The target is the archaeal cell division protein SepF, possibly one domain of it.

Target sequence: MDLDLSDYEEVVENEPAEMYIRIAELNNLNDIPDLKKEIYNGNMLLVDISLIKQDKFNLDRAIKELKQVVEDTHGDIAGIGEDQIILAPMGVRINRSKIIGAKK

Starting antibody, heavy-chain then light-chain variable domain, each numbered sequentially from its own first residue: VH: QVQLVQSGAEVKKPGSSVKVSCKASGGSLSIRLISWVRQAPGQGLEWMGSIFALLGTINYAQKFQGRVTITADESTSTAYMELSSLRSEDTAVYYCARAPPLSLRHWGQGTLVTVSS VL: DIQMTQSPSSVSASVGDRVTITCRASQGSSHIANWYQQKPGKAPKLLIYAISLLHSGVPSRFSGSGSGTDFTLTISSLQPEDFATYYCQQFDGRWTFGQGTKVEIK

Predicted structure:
Amino acid sequence: MDLDLSDYEEVVENEPAEMYIRIAELNNLNDIPDLKKEIYNGNMLLVDISLIKQDKFNLDRAIKELKQVVEDTHGDIAGIGEDQIILAPMGVRINRSKIIGAKK
Amino acid sequence: QVQLVQSGAEVKKPGSSVKVSCKASGGSLSIRLISWVRQAPGQGLEWMGSIFALLGTINYAQKFQGRVTITADESTSTAYMELSSLRSEDTAVYYCARAPPLSLRHWGQGTLVTVSS
Amino acid sequence: DIQMTQSPSSVSASVGDRVTITCRASQGSSHIANWYQQKPGKAPKLLIYAISLLHSGVPSRFSGSGSGTDFTLTISSLQPEDFATYYCQQFDGRWTFGQGTKVEIK
């Protein structure tokens, strides 16, 4: 992606927020505790699973663990495209319908 | 830093109602769960109910169902708890607390409500 | 419906002692237990969330453990500022507190 958003990023980095969207790359099961902690703290996650996807066994275990934290927190979890998942805490729901490009 | 500031102490007669306010600053009221917890003198903590203002979701503890009303005013960042048909056993300190999902991280200072004739 | 039972109800201890407080849920549905400290006249403070995670600023002498229905708060070396009442708490759609454990100076 060639978009440069660095000017905007510099402005917002000095402003505290109540909720963050945390970006993560899931490489192995040792990453899971840190991801769970973010949801327990009320943050959202956008997780790239492209690297762990090649290891179906560990991917399935990782997804099971993440589903559990979503159930515990009454949050939400959904896939985005082929290589990303998004997790949301209590009170945030992921609408699976696209607002642009929707299919019936 | 999120701060929760509650209304002042009140003295009430049996059979009346009390409405306690909880004003949030340094954070949004609507995107976090606000819980009300009370503590009678010398007793433990007792959950009364919670509100998630963004979704309009309200849950009450079974013990208080029918007597407690929890509301929020997003424009003033203030949550309210009203307890009706007061009895002497309702004498307690009433706390509001704000959660990330499963832990009550920020607590108000408490509001003493005394019910006596 | 879920009950949380703490043990002991009180403990008399000296500075430097190891203190262990246990909490049992009546139903084994929760994977989450939190612990709070409360001093007289003050609001509770969160110590531990999600069974074993320390809240920001909490000293490392506090630790939590447990699974299923049984949870434990441990203070490895009691300090003067730790004399307080401690509460466990579970969330399973509803908020349930234990009855409290008072830690007093011996």

The structures and binding effects described here are all computed predictions; none has been measured.

### Step 1: heavy-chain Phe52Ile + light-chain Tyr49Phe

Heavy-chain Phe52, in CDR-H2, rests against target Met90 and Gly91. Light-chain Tyr49 is a framework residue that lies against target Tyr40 and Asn41 and also hydrogen-bonds to Asn41. The first substitution trades an aromatic ring for a branched aliphatic chain; the second removes only a hydroxyl.

Predicted affinity is essentially unchanged, so the template stays as it is. Ile52 keeps Met90 but loses Gly91, while Phe49 keeps both neighbors without the hydrogen bond. Several heavy-chain CDR-H1 contacts with target Glu18 and Gly42 also disappear. The likely reading is that the ring does much of the work at light-chain position 49, though the paired change leaves this unproven.

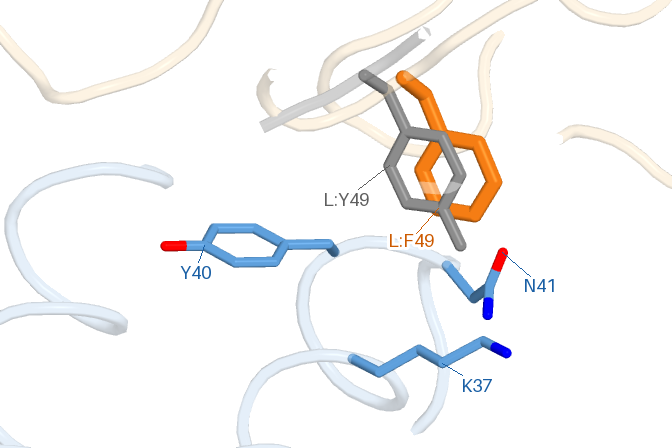
Light-chain Tyr49Phe near target Lys37, Tyr40 and Asn41, with the old side chain in gray, the new one in orange and the target's residues in blue. Only one of the repeated predictions is pictured each time, with dashes for its possible hydrogen bonds; the text counts only contacts that most of the models share.

### Step 2: heavy-chain Leu33Pro + light-chain Ile32Leu

Heavy-chain Leu33, in CDR-H1, touches target Met90. Light-chain Ile32, in CDR-L1, sits against target Tyr40 and Asp72. One substitution puts a rigid proline in a loop; the other only moves a branch point along a side chain of the same size.

The pair is predicted to boost binding and becomes the template. Pro33 still meets Met90, and Leu32 still meets Tyr40 and Asp72. Since the contacts are the same before and after, they don't explain the gain, nor do they show which substitution supplies it.

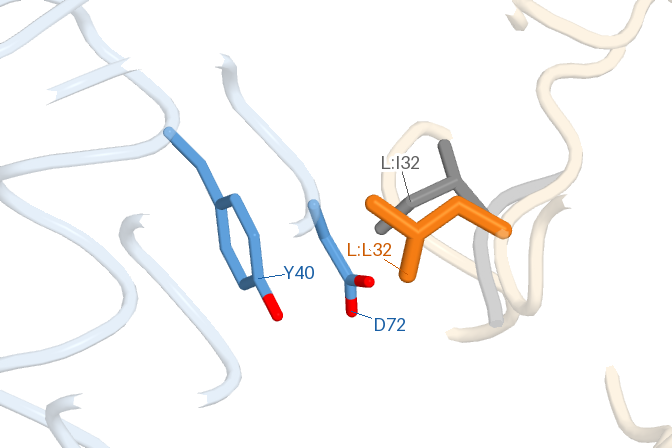
Light-chain Ile32Leu beside target Tyr40 and Asp72.

### Step 3: heavy-chain Gly27Asn + heavy-chain Leu102Trp

Gly27, in CDR-H1, only grazes target Glu18. Leu102, in CDR-H3, rests on target Thr73. Asparagine adds a polar side chain where there was none, and tryptophan is far bulkier than leucine.

The calculation disfavors this pair, and the template is kept. Trp102 actually gains contacts: it reaches Tyr40 as well as Thr73 and hydrogen-bonds to the backbone of Tyr40. Asn27 finds no lasting partner, and heavy-chain Ser28 and Ile31 lose their contacts with Glu18. Those same losses cost nothing noticeable in step 1, so the contacts alone don't account for the drop.

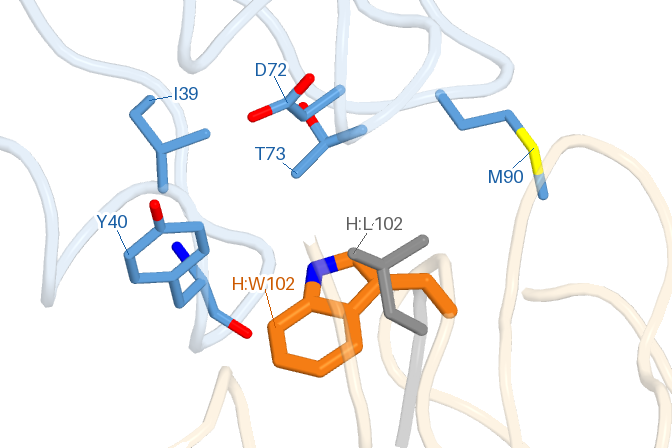
Heavy-chain Leu102Trp among target Ile39, Tyr40, Asp72, Thr73 and Met90.

### Step 4: heavy-chain Pro101Lys + light-chain Phe91Pro

Pro101, in CDR-H3, touches target Met90. Light-chain Phe91, in CDR-L3, lies against target His74 and the same Met90. The substitutions bring a long, charged chain to one position and remove an aromatic ring from the other.

By the model, this version is much less likely to bind, and the template remains in place. Neither new residue can be placed reliably, so there are no new contacts to interpret. A plausible reason is that lysine's charge and proline's lack of a ring both suit the Met90 surface poorly, but the two effects can't be separated here.

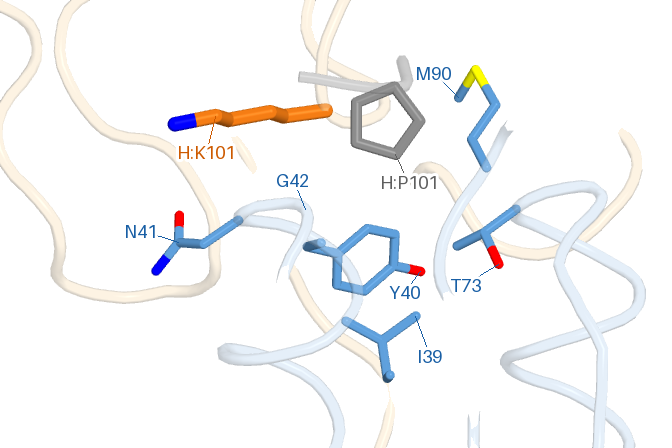
Heavy-chain Pro101Lys around target Ile39, Tyr40, Asn41, Gly42, Thr73 and Met90.

### Step 5: heavy-chain Pro101Leu

This step changes Pro101 alone, the CDR-H3 residue that touches target Met90. Leucine is also hydrophobic, but larger and more flexible.

The modelled interaction gets much weaker, and the template is not replaced. Leu101 has no dependable modelled position. With no second substitution to share the blame, the result counts directly against leucine here. Extra hydrophobic bulk is probably hard to accommodate at this spot, even next to a residue as greasy as methionine.

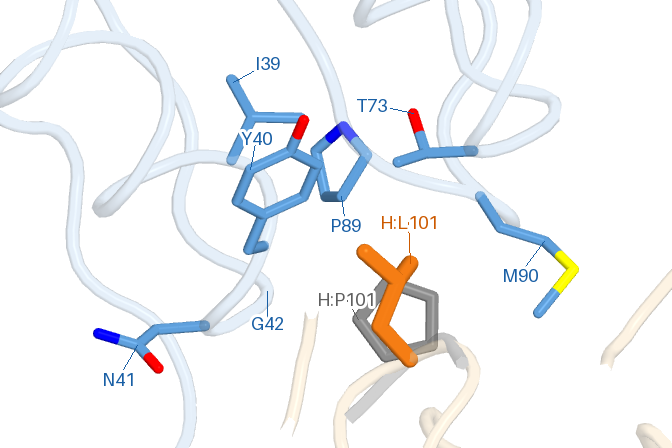
Heavy-chain Pro101Leu near target Ile39, Tyr40, Asn41, Gly42, Thr73, Pro89 and Met90.

### Step 6: heavy-chain Gly26Asn + light-chain Phe91His

Gly26, in CDR-H1, makes only marginal contact with target Glu18. Light-chain Phe91 rests on target His74 and Met90. Histidine keeps a ring at position 91, but a smaller and more polar one.

This combination is predicted to diminish binding, so the template holds. Asn26 touches Glu18 as faintly as glycine did, whereas His91 has no stable contact with the target. The lost hydrophobic surface at position 91 is the likelier cause, although Gly26Asn can't be cleared.

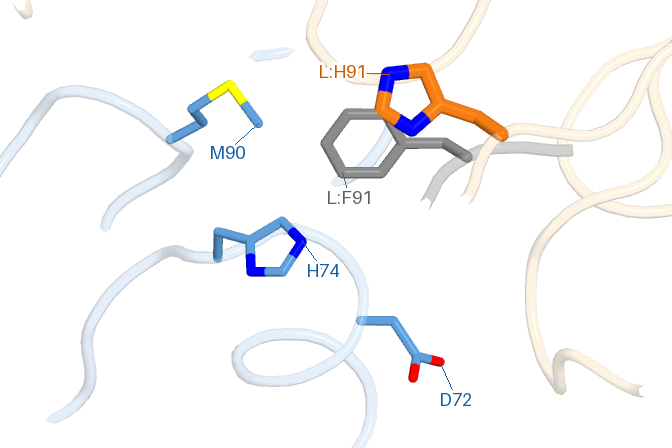
Light-chain Phe91His near target Asp72, His74 and Met90.

### Step 7: heavy-chain Pro101Ile + light-chain His31Lys

Heavy-chain Pro101 again starts from its contact with target Met90. Light-chain His31, in CDR-L1, lightly brushes target Gln68 and Asp72. Isoleucine adds hydrophobic bulk, and lysine brings a positive charge near an aspartate.

Predicted affinity falls, and the template carries on unchanged. Yet Ile101 touches more of the target than proline did: Tyr40, Gly42, Thr73, Pro89 and Met90. Lys31 keeps only a faint contact with Asp72. More contacts clearly don't guarantee a better prediction. The result fits the idea that position 101 tolerates bulky aliphatic chains poorly, with the caveat that Lys31 may contribute.

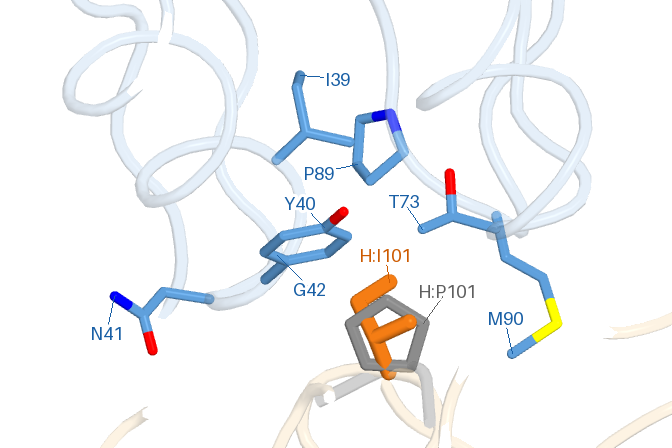
Heavy-chain Pro101Ile among target Ile39, Tyr40, Asn41, Gly42, Thr73, Pro89 and Met90.

### Step 8: heavy-chain Ile31Pro + light-chain Tyr49Ser

Heavy-chain Ile31, in CDR-H1, lies against target Glu18. Light-chain Tyr49 covers target Tyr40 and Asn41 and hydrogen-bonds to Asn41. Serine keeps a hydroxyl but loses the whole ring.

The calculation strongly disfavors the pair, which leaves the template as it was. The model can't position either new side chain with confidence. Serine is probably too small to replace tyrosine's broad surface, but Ile31Pro changes at the same time and could account for part of the damage.

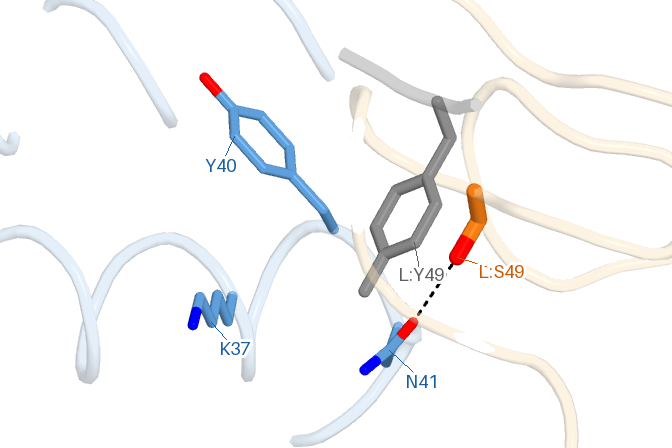
Light-chain Tyr49Ser beside target Lys37, Tyr40 and Asn41.

### Step 9: heavy-chain Leu54Ile + heavy-chain Leu55Ile

Both leucines are in CDR-H2 and face target Gly91, Leu54 marginally and Leu55 more firmly. Isoleucine has the same size and hydrophobicity, with a different branching pattern.

The model sees no meaningful change in binding, and the template stays. Ile54 still skims Gly91 and Ile55 still rests on it. That is what one would expect from two conservative swaps against a residue with no side chain to grip.

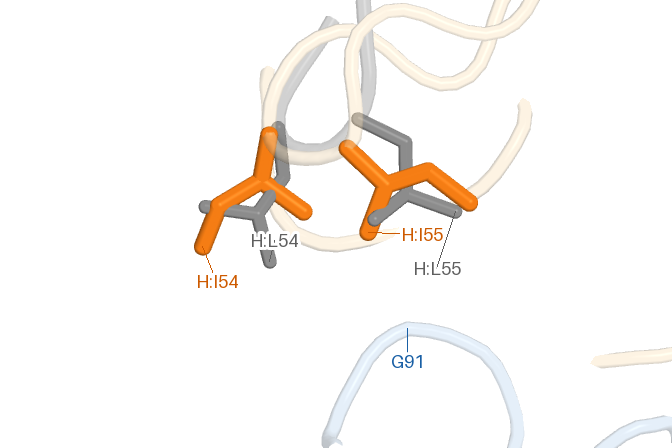
Heavy-chain Leu55Ile and Leu54Ile facing target Gly91.

### Step 10: light-chain Tyr49Leu

Light-chain Tyr49 changes alone this time, giving up its ring and its hydroxyl together. In the template it contacts target Tyr40 and Asn41, with a hydrogen bond to Asn41.

This version is less likely to bind, by the model, and the template is retained. Leu49 keeps Tyr40 but loses Asn41 entirely. Heavy-chain Pro101 picks up Thr73 and heavy-chain Leu102 picks up Tyr40, without making up the difference. Leucine is hydrophobic enough for Tyr40, but it probably can't replace an aromatic ring that also reaches Asn41.

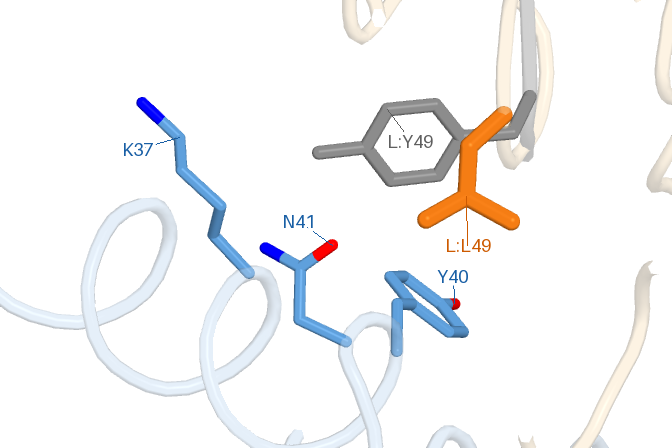
Light-chain Tyr49Leu near target Lys37, Tyr40 and Asn41.

### Step 11: heavy-chain Arg98Met

Arg98, in CDR-H3, forms a salt bridge with target Glu18. Methionine is also long, but uncharged.

The substitution is predicted to diminish binding, and the template stands. Met98 has no steady contact with the target, and heavy-chain Phe52 also loses Gly91. The simplest inference is that a negatively charged glutamate wants a positive partner, which methionine can't be.

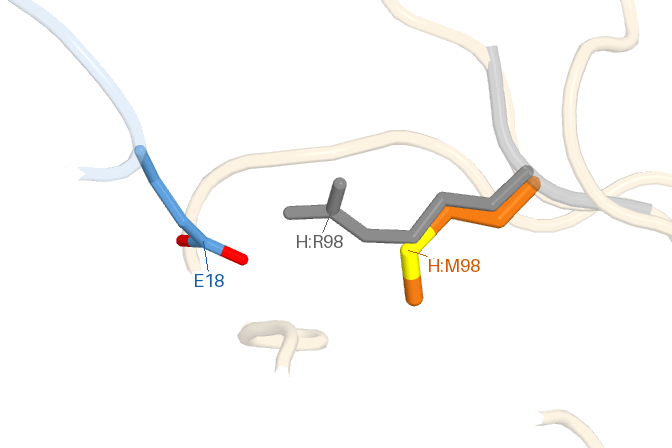
Heavy-chain Arg98Met opposite target Glu18.

### Step 12: heavy-chain Pro101Ala + light-chain Phe91Tyr

Heavy-chain Pro101 touches target Met90, and light-chain Phe91 touches His74 and Met90. Alanine trims position 101 to a minimal side chain, while tyrosine keeps the ring at position 91 and adds a hydroxyl.

Predicted binding comes out level with the template, which is not replaced. Ala101 now meets Tyr40 instead of Met90, and Tyr91 keeps only His74. A small residue at 101 and a large aromatic at 91 appear tolerable together, though one could be hiding a modest effect of the other.

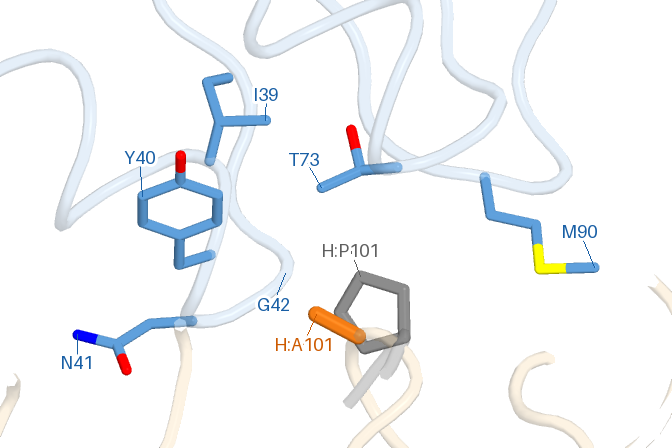
Heavy-chain Pro101Ala around target Ile39, Tyr40, Asn41, Gly42, Thr73 and Met90.

### Step 13: heavy-chain Pro100Val

Pro100, in CDR-H3, rests on target Asn41. Valine is similar in size and still hydrophobic, but it lacks proline's rigid ring.

The modelled interaction gets stronger, and Val100 enters the template. Val100 itself makes only light contact with Tyr40 and Asn41. The gains are elsewhere in CDR-H3: Leu102 reaches Met90, while Arg105 touches Asn41 and hydrogen-bonds to the backbone of Tyr40. Losing proline's rigidity may let the loop settle better, so the benefit looks indirect.

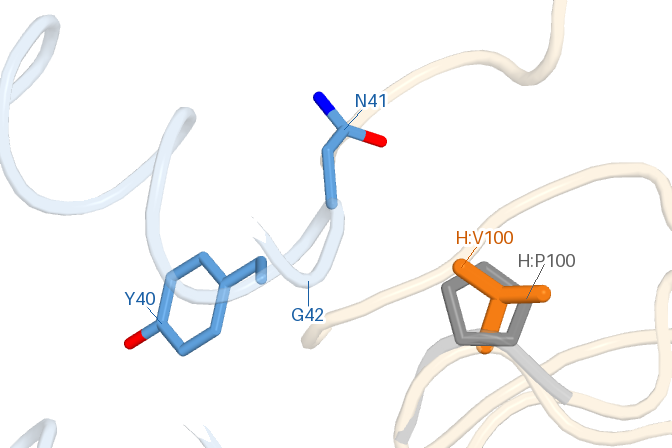
Heavy-chain Pro100Val near target Tyr40, Asn41 and Gly42.

### Step 14: heavy-chain Pro101Gln + light-chain Leu53Tyr

In the current template, heavy-chain Pro101 contacts target Tyr40, Asn41 and Gly42. Light-chain Leu53, in CDR-L2, lies against Lys37 and Tyr40. Glutamine brings a polar, uncharged chain, and tyrosine a large aromatic one.

The calculation favors the pair, which becomes the template. Gln101 hydrogen-bonds to the backbones of Ile39 and Met90 and touches Tyr40, Gly42 and Pro89. Tyr53 keeps Lys37 and Tyr40 and adds a hydrogen bond to the backbone of Pro33. Glutamine's ability to hydrogen-bond probably sets it apart from the leucine and isoleucine tried earlier, but the credit is shared with Tyr53.

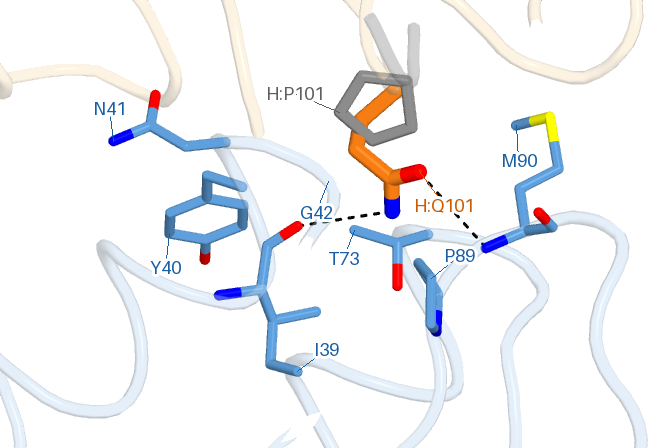
Heavy-chain Pro101Gln among target Ile39, Tyr40, Asn41, Gly42, Thr73, Pro89 and Met90.

### Step 15: heavy-chain Leu102Val + light-chain Tyr53Phe

Heavy-chain Leu102 rests on target Thr73. Light-chain Tyr53 touches Lys37 and Tyr40 and hydrogen-bonds to the backbone of Pro33. Valine is slightly shorter than leucine, and phenylalanine is tyrosine without the hydroxyl.

Predicted affinity rises again, and both substitutions join the template. Val102 keeps Thr73; Phe53 keeps Lys37 and Tyr40 but gives up the hydrogen bond to Pro33. That bond is evidently not essential in the model, and the ring may matter more. Which substitution brings the improvement remains open.

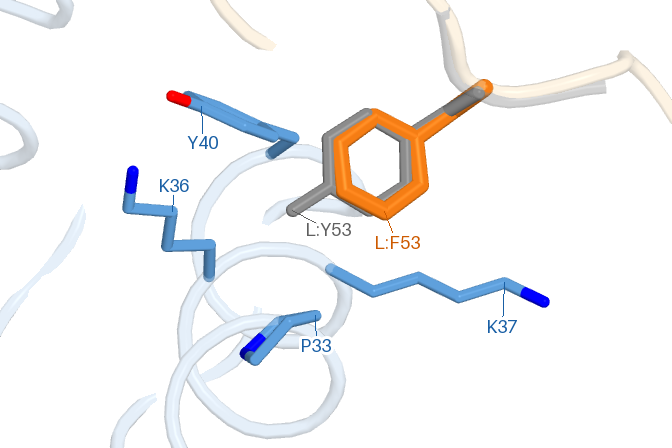
Light-chain Tyr53Phe near target Pro33, Lys36, Lys37 and Tyr40.

### Step 16: light-chain Tyr49Phe + light-chain Phe91Thr

Tyr49 contacts target Tyr40 and Asn41, with its hydrogen bond to Asn41, and Phe91 covers His74 and Met90. The first substitution removes a hydroxyl, the second an entire aromatic ring.

The model puts this pair far behind the template, which is kept. Phe49 retains only Tyr40, and Thr91 has no stable contact. Heavy-chain Gln101 also loses both backbone hydrogen bonds, and Val102 exchanges Thr73 for Tyr40. Tyr49Phe came through step 1 without a visible penalty, so Phe91Thr is the stronger suspect, though the template and the partner substitution differ.

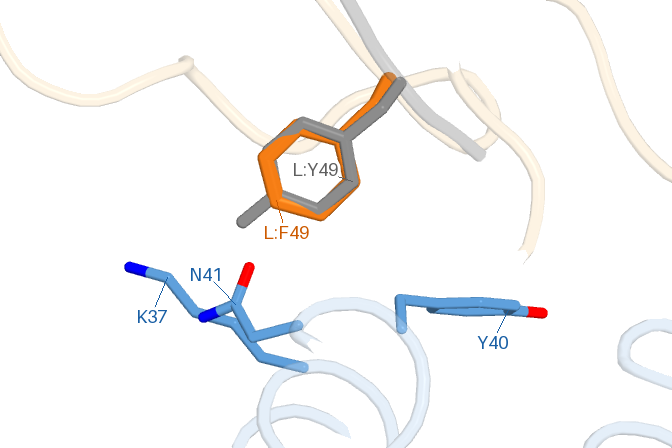
Light-chain Tyr49Phe beside target Lys37, Tyr40 and Asn41.

### Where the design ends up

The best design overall is the one from step 15, predicted to bind far better than the starting antibody. It carries heavy-chain Leu33Pro, Pro100Val, Pro101Gln and Leu102Val, plus light-chain Ile32Leu and Leu53Phe.

Final sequence: VH: QVQLVQSGAEVKKPGSSVKVSCKASGGSLSIRPISWVRQAPGQGLEWMGSIFALLGTINYAQKFQGRVTITADESTSTAYMELSSLRSEDTAVYYCARAVQVSLRHWGQGTLVTVSS VL: DIQMTQSPSSVSASVGDRVTITCRASQGSSHLANWYQQKPGKAPKLLIYAISFLHSGVPSRFSGSGSGTDFTLTISSLQPEDFATYYCQQFDGRWTFGQGTKVEIK

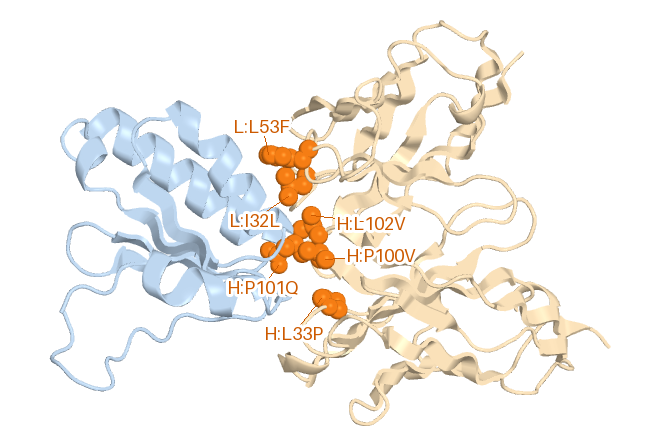
The whole final complex, with the target in pale blue, the binder in pale orange and the side chains that differ from the start as orange spheres.

### What this target wants from a binder

The predictions favor a positive charge facing target Glu18. Heavy-chain Arg98 fills that role, and its replacement by methionine, tested alone, costs predicted affinity.

Around target Tyr40 and Asn41, they favor an aromatic at light-chain position 49. Leucine alone is worse there, serine fails badly in a pair, and phenylalanine gives mixed results depending on its partner. Nearby, light-chain position 53 does well with tyrosine and then phenylalanine over Lys37 and Tyr40, though always alongside another substitution.

Over His74 and Met90, light-chain position 91 appears to need a large aromatic. Phenylalanine is the safe choice and tyrosine looks tolerable, while histidine, threonine and proline all appear in weaker designs, each with a second substitution.

Heavy-chain position 101 is the most sensitive to side-chain type. Glutamine appears in an improved pair, and alanine in a neutral one. Leucine is clearly poor on its own, and isoleucine and lysine also belong to losing pairs. Next door, valine at 100 is a gain by itself, and valine at 102 is part of one, whereas tryptophan at 102 is not.

Heavy-chain positions 54 and 55 accept either leucine or isoleucine against Gly91. The main things to avoid are losing the charge at 98, stripping the rings from light-chain 49 and 91, and forcing aliphatic bulk into heavy-chain 101, even when it seems to add contacts.